# Reading the interface of a minibinder for a DUF3240 protein

The target, a DUF3240 domain-containing protein from Pseudomonadota: MTKRLDACLTLILPKGLEARILDKLLQHPEWVGPFNTHRVEGHGDPGGIESPREQVRGRAERVRIEILMDASHVAELLQELRSELPSPDVAWWLSPVLDSGALA

The starting minibinder, 87 residues long: SEKEAEKAIREARKYARKRVKEYSEENGIKPPFSAKETRRIKDFLEGDEEFQKLLDKVLREAGMETEADRRVYMALFLIDALDAAQQ

Folding the sequences together gives this model.
């Protein structure tokens, strides 16, 4: 079965949830292709995370996870992640990917 | 146009929300939906001819011509409909 890597699902989340999400991604090699993580400073209000403390110093520990995956399984993955996450602090967005591949 | 694309999106969203709610209720699929139940709902909506016509209209009005665009829009309508059914 050849999965179609035609979407990039991007998640922004507190660092403390990173390991749980990465574990879930590894359980679905049939949905998910390569993914990566990056420390970022989040801005805005995904679920009310912009407290006064976070606006000053307290949100330095956000992680962006970029997931190249099969668009047809994004909804399934999101539902599974919702069952694992206790908080609305995870933001997501989805982009089409026109093509992908390994350089070699 | 932008206005026509927005109208087409609203029509598709309204339809998908209605059909997903009806399908889930008719088949005893209750929120919160598992990944397996989500796949069943996905397969249902993908097989709905009227929804596919509405999706075609969205893609045409938005100028979205690639298969990846179609699959991403399909995913977004499904996600929205699932969220609405779980409200």
């Amino acid at each position: 079965m050849t999965k179609r890597l035609d979407a990039c699902l991007t998640l922004i989340l507190p660092k403390g949830l990173e390991a749980r999400i990465l574990d879930k991604l590894l359980q679905h090699p049939e949905w998910v292709g390569p993914f990566n993580t990056h420390r970022v400073e989040g801005h805005g209000d995904p679920g009310g995370i912009e407290s006064p403390r976070e606006q000053v110093r307290g949100r330095a520990e956000r992680v962006r996870i970029e997931i190249l995956m099969d668009a047809s399984h994004v909804a399934e993955l999101l539902q599974e992640l919702r069952s694992e996450l206790p908080s609305p602090d995870v933001a997501w967005w989805l982009s089409p990917v026109l093509d992908s591949g390994a350089l070699a | 146009s932008e206005k026509e694309a927005e109208k087409a999106i609203r029509e598709a969203r309204k339809y998908a929300r209605k059909r997903v709610k009806e399908y889930s209720e008719e088949n005893g699929i209750k929120p919160p939906f598992s990944a397996k139940e989500t796949r069943r709902i996905k397969d249902f909506l993908e097989g709905d001819e009227e929804f596919q016509k509405l999706l075609d209209k969205v893609l045409r009005e938005a100028g979205m011509e690639t298969e990846a665009d179609r699959r991403v829009y399909m995913a977004l309508f499904l996600i929205d409909a699932l969220d609405a059914a779980q409200q």

The site spans a target helix bearing A75, E76, L78, Q79 and R82, hydrophobic strand residues W92, L94 and P96, and a charged cluster of R4, D6 and D70. The binder faces it mainly with helices 2 and 4.

All structures and binding outcomes here are predictions, with no experimental measurements behind them. Each mutant is compared with the baseline, the best design so far, and its mutations carry forward only if it becomes the new baseline.

## Helix 4 and the target strands

Q: Would one expect the F33->E, R71->Y, V72->Y mutant to bind less well than the baseline?

A: Yes, far weaker binding is expected. In the baseline, F33's backbone hydrogen-bonds to target Q79, R71 pairs with target D6 and D70, and V72 rests on target L94 and P96. The mutant cannot be placed reliably, leaving the cause open.

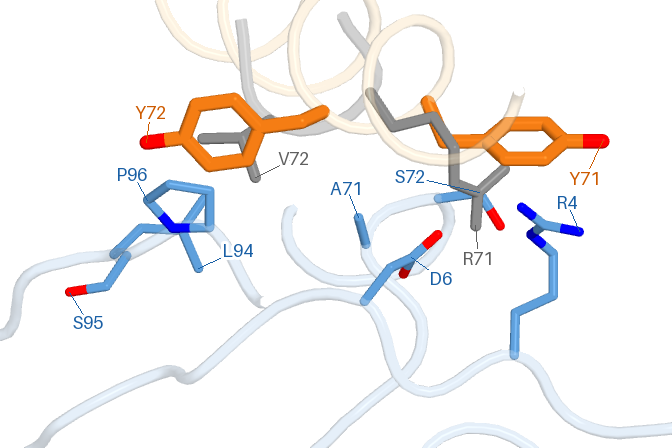
V72->Y and R71->Y near target D6, L94 and P96, with old side chains gray, new ones orange and target residues blue. In every panel, a dashed line is a polar contact in that particular model; only those that persist from model to model count as bonds in the text.

Q: Suppose R60->K, L76->I and I79->L are introduced. What happens to binding?

A: It is predicted to weaken. Binder L76 lies against target W92 and L94, whereas isoleucine only grazes L94. Position 79 keeps its partners, target A75, L78 and W92, and position 60 has no steady contact. Poorer packing at 76 may contribute, although binder L82 gains contact with target Q79.

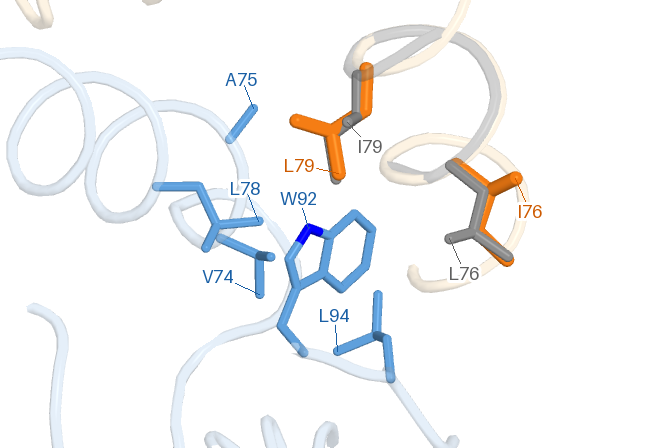
I79->L and L76->I near target L78, W92 and L94.

## Helix 2 and the target helix

Q: Can K42->T, E67->W and L76->E be regarded as beneficial?

A: No, predicted binding is about the same. Position 42 loosens from target S72, and 76 from target W92 and L94. Possibly in compensation, W67 settles against target R4 and binder R39 hydrogen-bonds to the backbone of target S72.

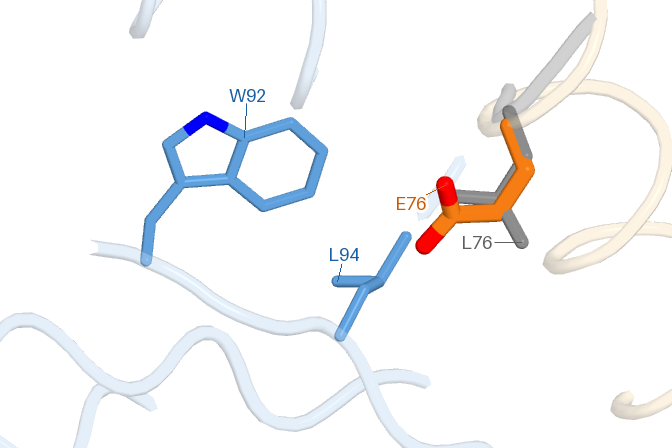
L76->E beside target W92 and L94.

Q: How do R39->K, K42->R and A75->I affect recognition of the target?

A: Modelled recognition suffers. Position 39 loses its salt bridge to target E76, although R42 forms one and hydrogen-bonds to target S72 and H73. I75 presses against target A71, S72 and V74, perhaps crowding a space suited to alanine.

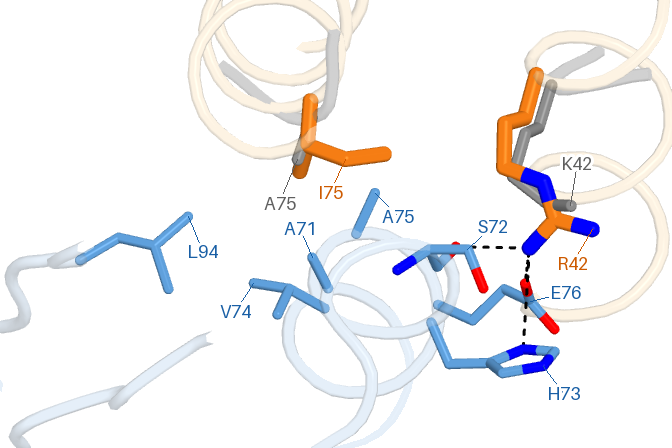
A75->I and K42->R near target A71, S72, H73 and E76.

Q: Consider R39->Y, A68->D and V72->I. Do they raise, lower or preserve binding?

A: They lower predicted binding sharply, and no dependable arrangement emerges. Tyrosine cannot keep R39's salt bridge to target E76, D68 may repel target D6, and I72 adds bulk by target L94 and P96.

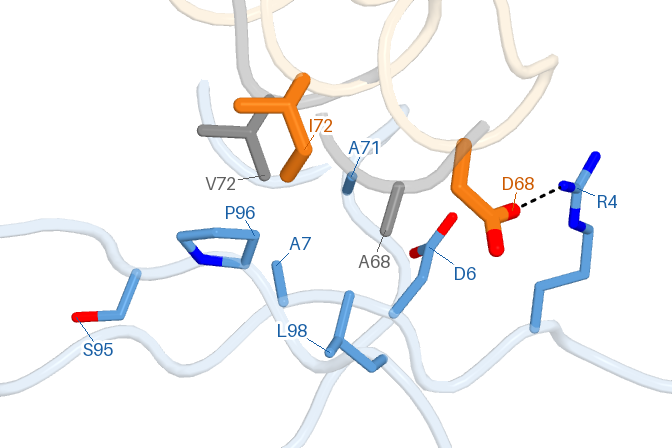
V72->I and A68->D near target D6, A7 and P96.

## Around the start of helix 4

Q: Assuming the E4->A, T66->N, D69->A mutant is built, does it beat the baseline?

A: Yes, it is predicted to bind better and becomes the baseline. The contacts do not readily explain why: position 4 has no steady partner, 66 eases away from target L98, and 69 still only brushes target P96. Elsewhere, binder A35 gains contact with target E80.

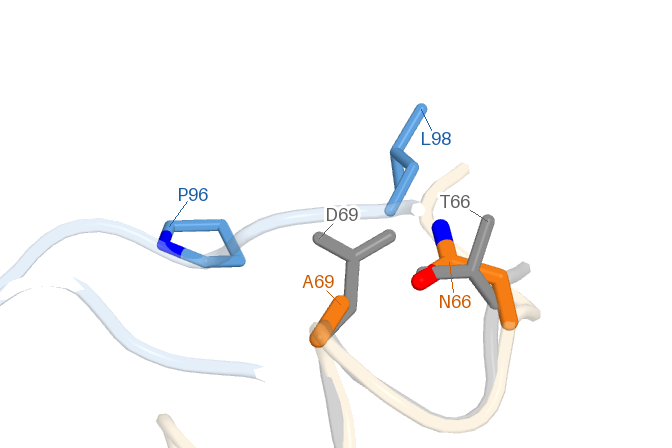
T66->N and D69->A near target P96 and L98.

Q: Is weaker binding expected from V72->S with L76->F?

A: Yes, much weaker binding is predicted. S72 keeps target P96 but loses L94, F76 holds neither target W92 nor L94, and binder A35 leaves target E80. Uncovering the hydrophobic strand is a plausible cause.

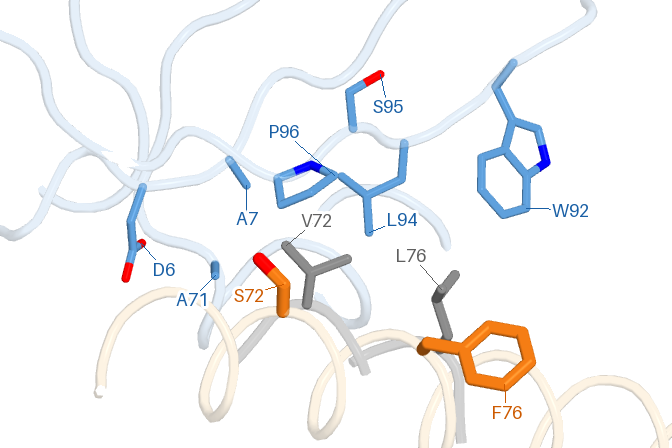
V72->S and L76->F near target W92, L94 and P96.

Q: Suppose the binder receives A68->P and M74->A. What happens?

A: Predicted binding improves, and this mutant becomes the baseline. A68 rests on target L98, while proline also reaches target D6 and V97 and may steady the start of the helix. Binder K42 trades packing against target S72 for a hydrogen bond to its backbone and a salt bridge to target E76. Position 74 makes no steady contact but could contribute indirectly.

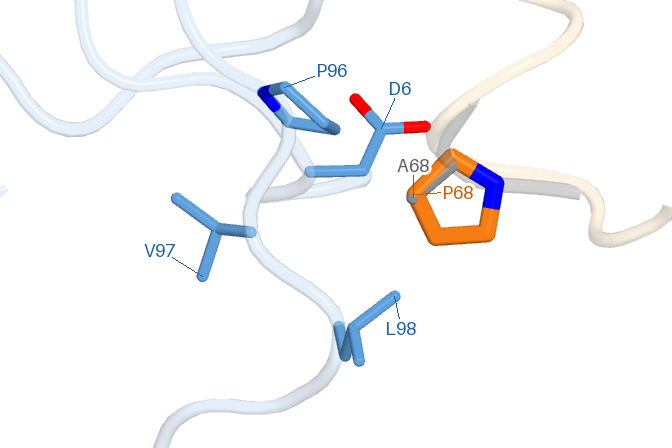
A68->P beside target D6, V97 and L98.

## Charged contacts and their nonpolar neighbours

Q: Are A5->L and R71->T beneficial for engaging the target?

A: No, they are predicted to be highly detrimental. R71's salt bridges to target D6 and D70 give way to threonine touching target A71, and binder K42 loses its polar bonds. Since position 5 has no steady contact, the missing arginine is the likelier cause.

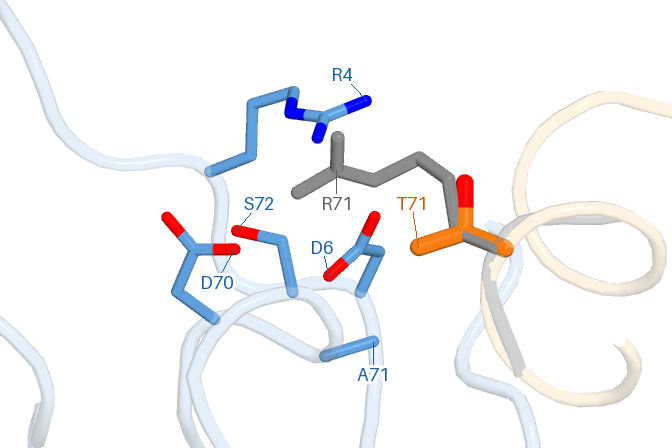
R71->T near target D6, D70 and A71.

Q: What is the effect of R39->L and L78->K on recognition?

A: Computed recognition suffers badly, with no trustworthy complex. In the baseline, R39 leans on target E76 and binder L78 on target A75. Lysine may be costly against that nonpolar alanine, but its effect is not isolated.

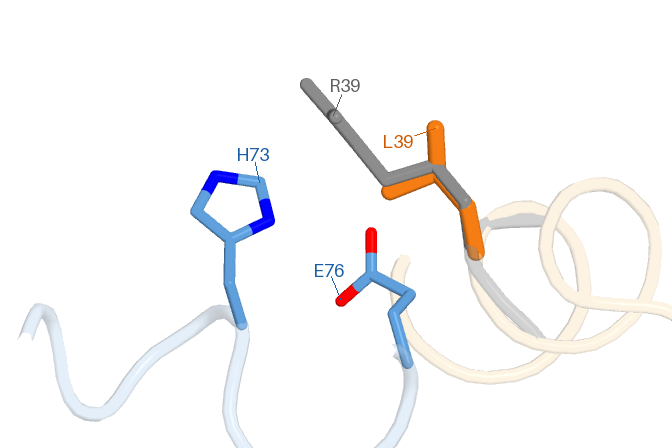
R39->L near target H73 and E76.

Q: Consider P68->I with V72->K. Does binding rise, fall or hold?

A: It is predicted to fall steeply, and the binder's position becomes uncertain. The proline that meets target D6, V97 and L98 is gone, while lysine brings a probably unwelcome charge toward target L94 and P96.

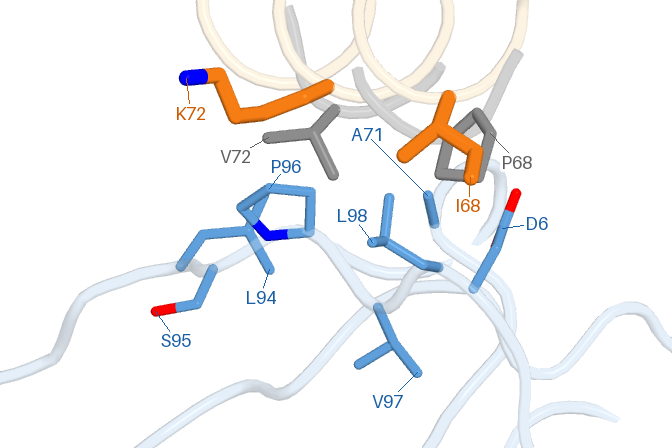
P68->I and V72->K near target D6, L94, P96 and L98.

Q: Would a mutant with A69->E, R71->I and L78->V outperform the baseline?

A: No, it is expected to fall far short. E69 gains packing against target P96, but I71 meets target A71 in place of the aspartates, and V78 scarcely reaches target A75. Binder K42 also loses its salt bridge, and P68 its contact with target D6. Lost charge pairing again looks costly.

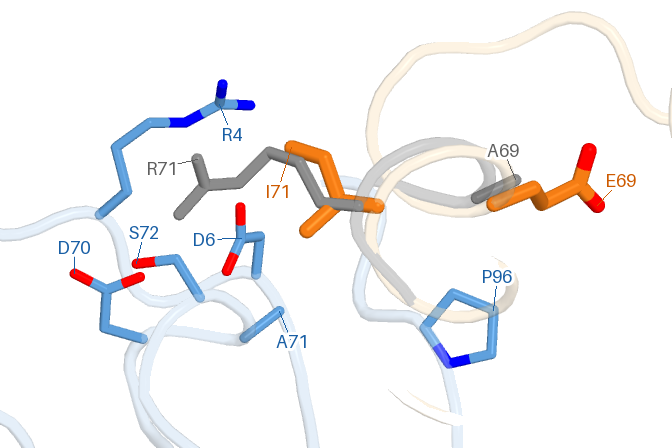
R71->I and A69->E near target D6, D70 and P96.

## The target surface from W92 to L98

Q: Is poorer binding to be expected from A35->V with V72->I?

A: Yes, far poorer binding is predicted. Both positions keep their partners, with V35 adding target W31 and I72 adding target A7. However, binder P68 loses target D6 and V97, suggesting that the extra bulk disturbs the fit.

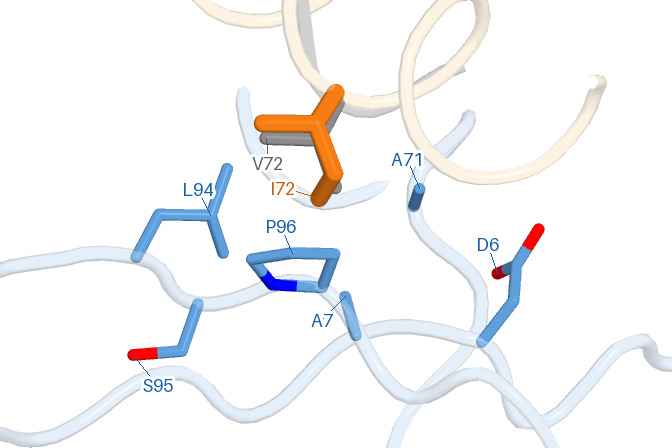
V72->I near target A7, L94 and P96.

Q: Suppose P68->I, L76->R and L78->Y are made together. How does binding respond?

A: It is predicted to weaken greatly, with no reliable placement. All three alter packing residues: the proline ring disappears, arginine brings charge toward target W92 and L94, and tyrosine may be too large against target A75.

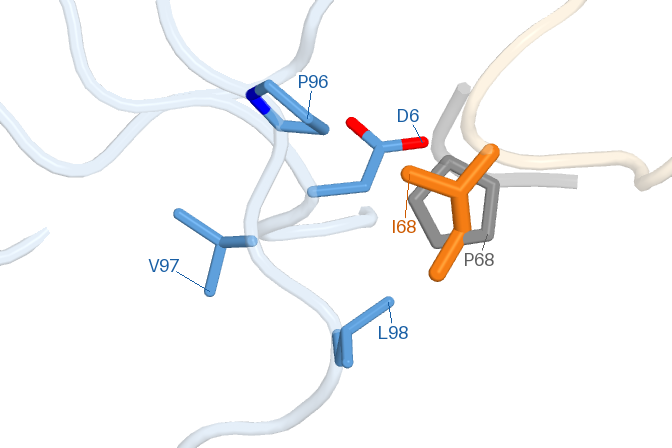
P68->I beside target D6, V97 and L98.

Q: Can T38->R, P68->N and L76->Y be considered helpful?

A: No, they are computed to be very harmful, and the new contacts are uncertain. Baseline T38 nestles against target A75, E76 and Q79, where arginine may not fit. The other mutations may disturb packing at target L98 and W92.

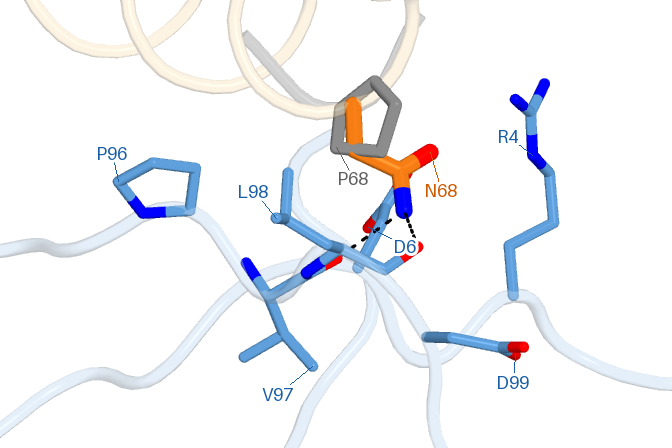
P68->N near target D6, V97 and L98.

## The target surface from A71 to R82

Q: How should one expect F33->L, R39->Q and A75->I to affect recognition?

A: Predicted recognition suffers severely, with no convincing complex. F33 bonds to target Q79 through its backbone, which leucine could also do, and R39 lies against target E76. Binder A75 just touches target A71 and L94, so crowding by isoleucine is again possible.

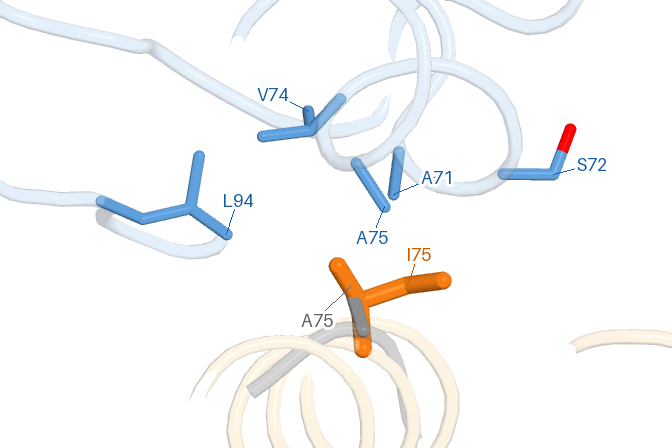
A75->I near target A71, S72 and L94.

Q: Consider R39->A, K42->R and D83->Q. Is binding raised, lowered or preserved?

A: Predicted binding is roughly preserved, so the baseline stays. A39 still touches target E76. R42 keeps lysine's bonds, adding packing against target S72 and a hydrogen bond to target H73. This may offset the loss of D83's salt bridge to target R82.

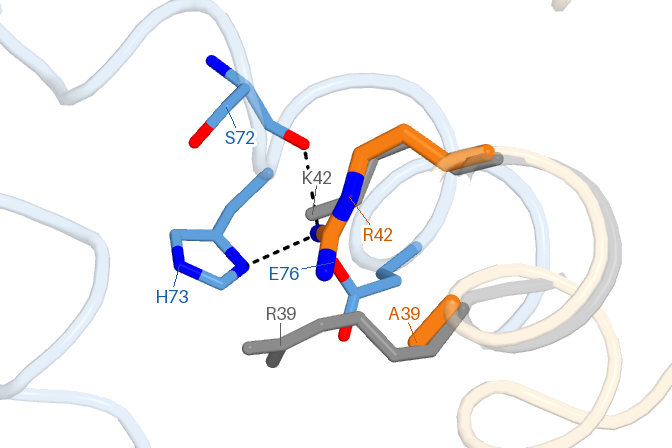
K42->R and R39->A near target S72, H73 and E76.

Q: If built, would the K42->L, M64->V, A75->L mutant beat the baseline?

A: No, it is predicted to bind far worse and cannot be positioned with confidence. Leucine cannot reproduce K42's bonds to target S72 and E76, and may crowd position 75. M64 only skims target P96 in the baseline, so its role is unclear.

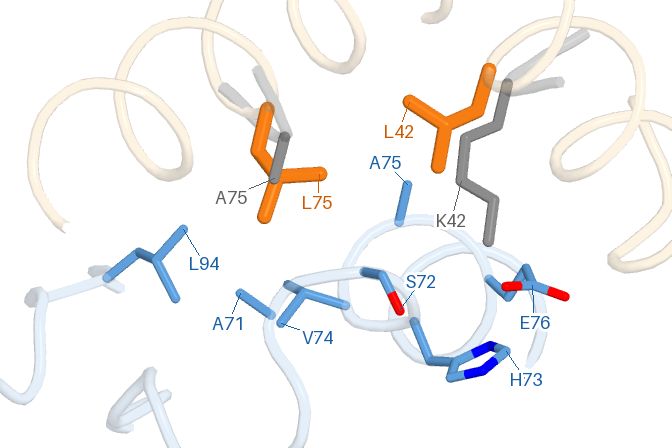
A75->L and K42->L near target A71, S72, E76 and L94.

## The whole interface

The best design carries E4->A, T66->N, A68->P, D69->A and M74->A. Its interface is modelled with confidence, and it is predicted to bind far better than the start.

Its sequence: SEKAAEKAIREARKYARKRVKEYSEENGIKPPFSAKETRRIKDFLEGDEEFQKLLDKVLREAGMENEPARRVYAALFLIDALDAAQQ

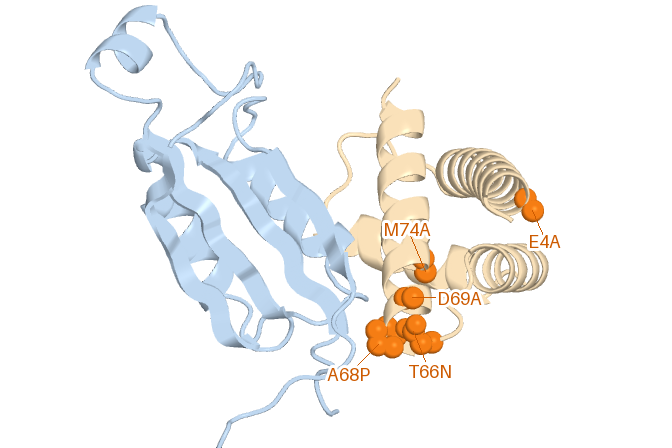
The final complex, with the target pale blue, the binder pale orange and the mutated side chains as orange spheres.

Because the mutations come in groups, preferences at single positions are inferences. The predictions favor arginine at binder position 71 for target D6 and D70, and lysine or arginine at 42 for target S72 and E76. They also favor closely fitted nonpolar side chains: binder P68 by target V97 and L98, binder V72 and L76 along the hydrophobic strand, and binder L78 and I79 against target A75.

Alanine at binder position 39, threonine at 42, glutamate at 76 and glutamine at 83 are tolerated in mutants that gain contacts elsewhere. The predictions argue against replacing binder R71, V72 or L78, enlarging binder A75, or placing an aromatic ring at 76. Against this target, keeping the charge pairs and the close fit appears to matter more than adding bulk.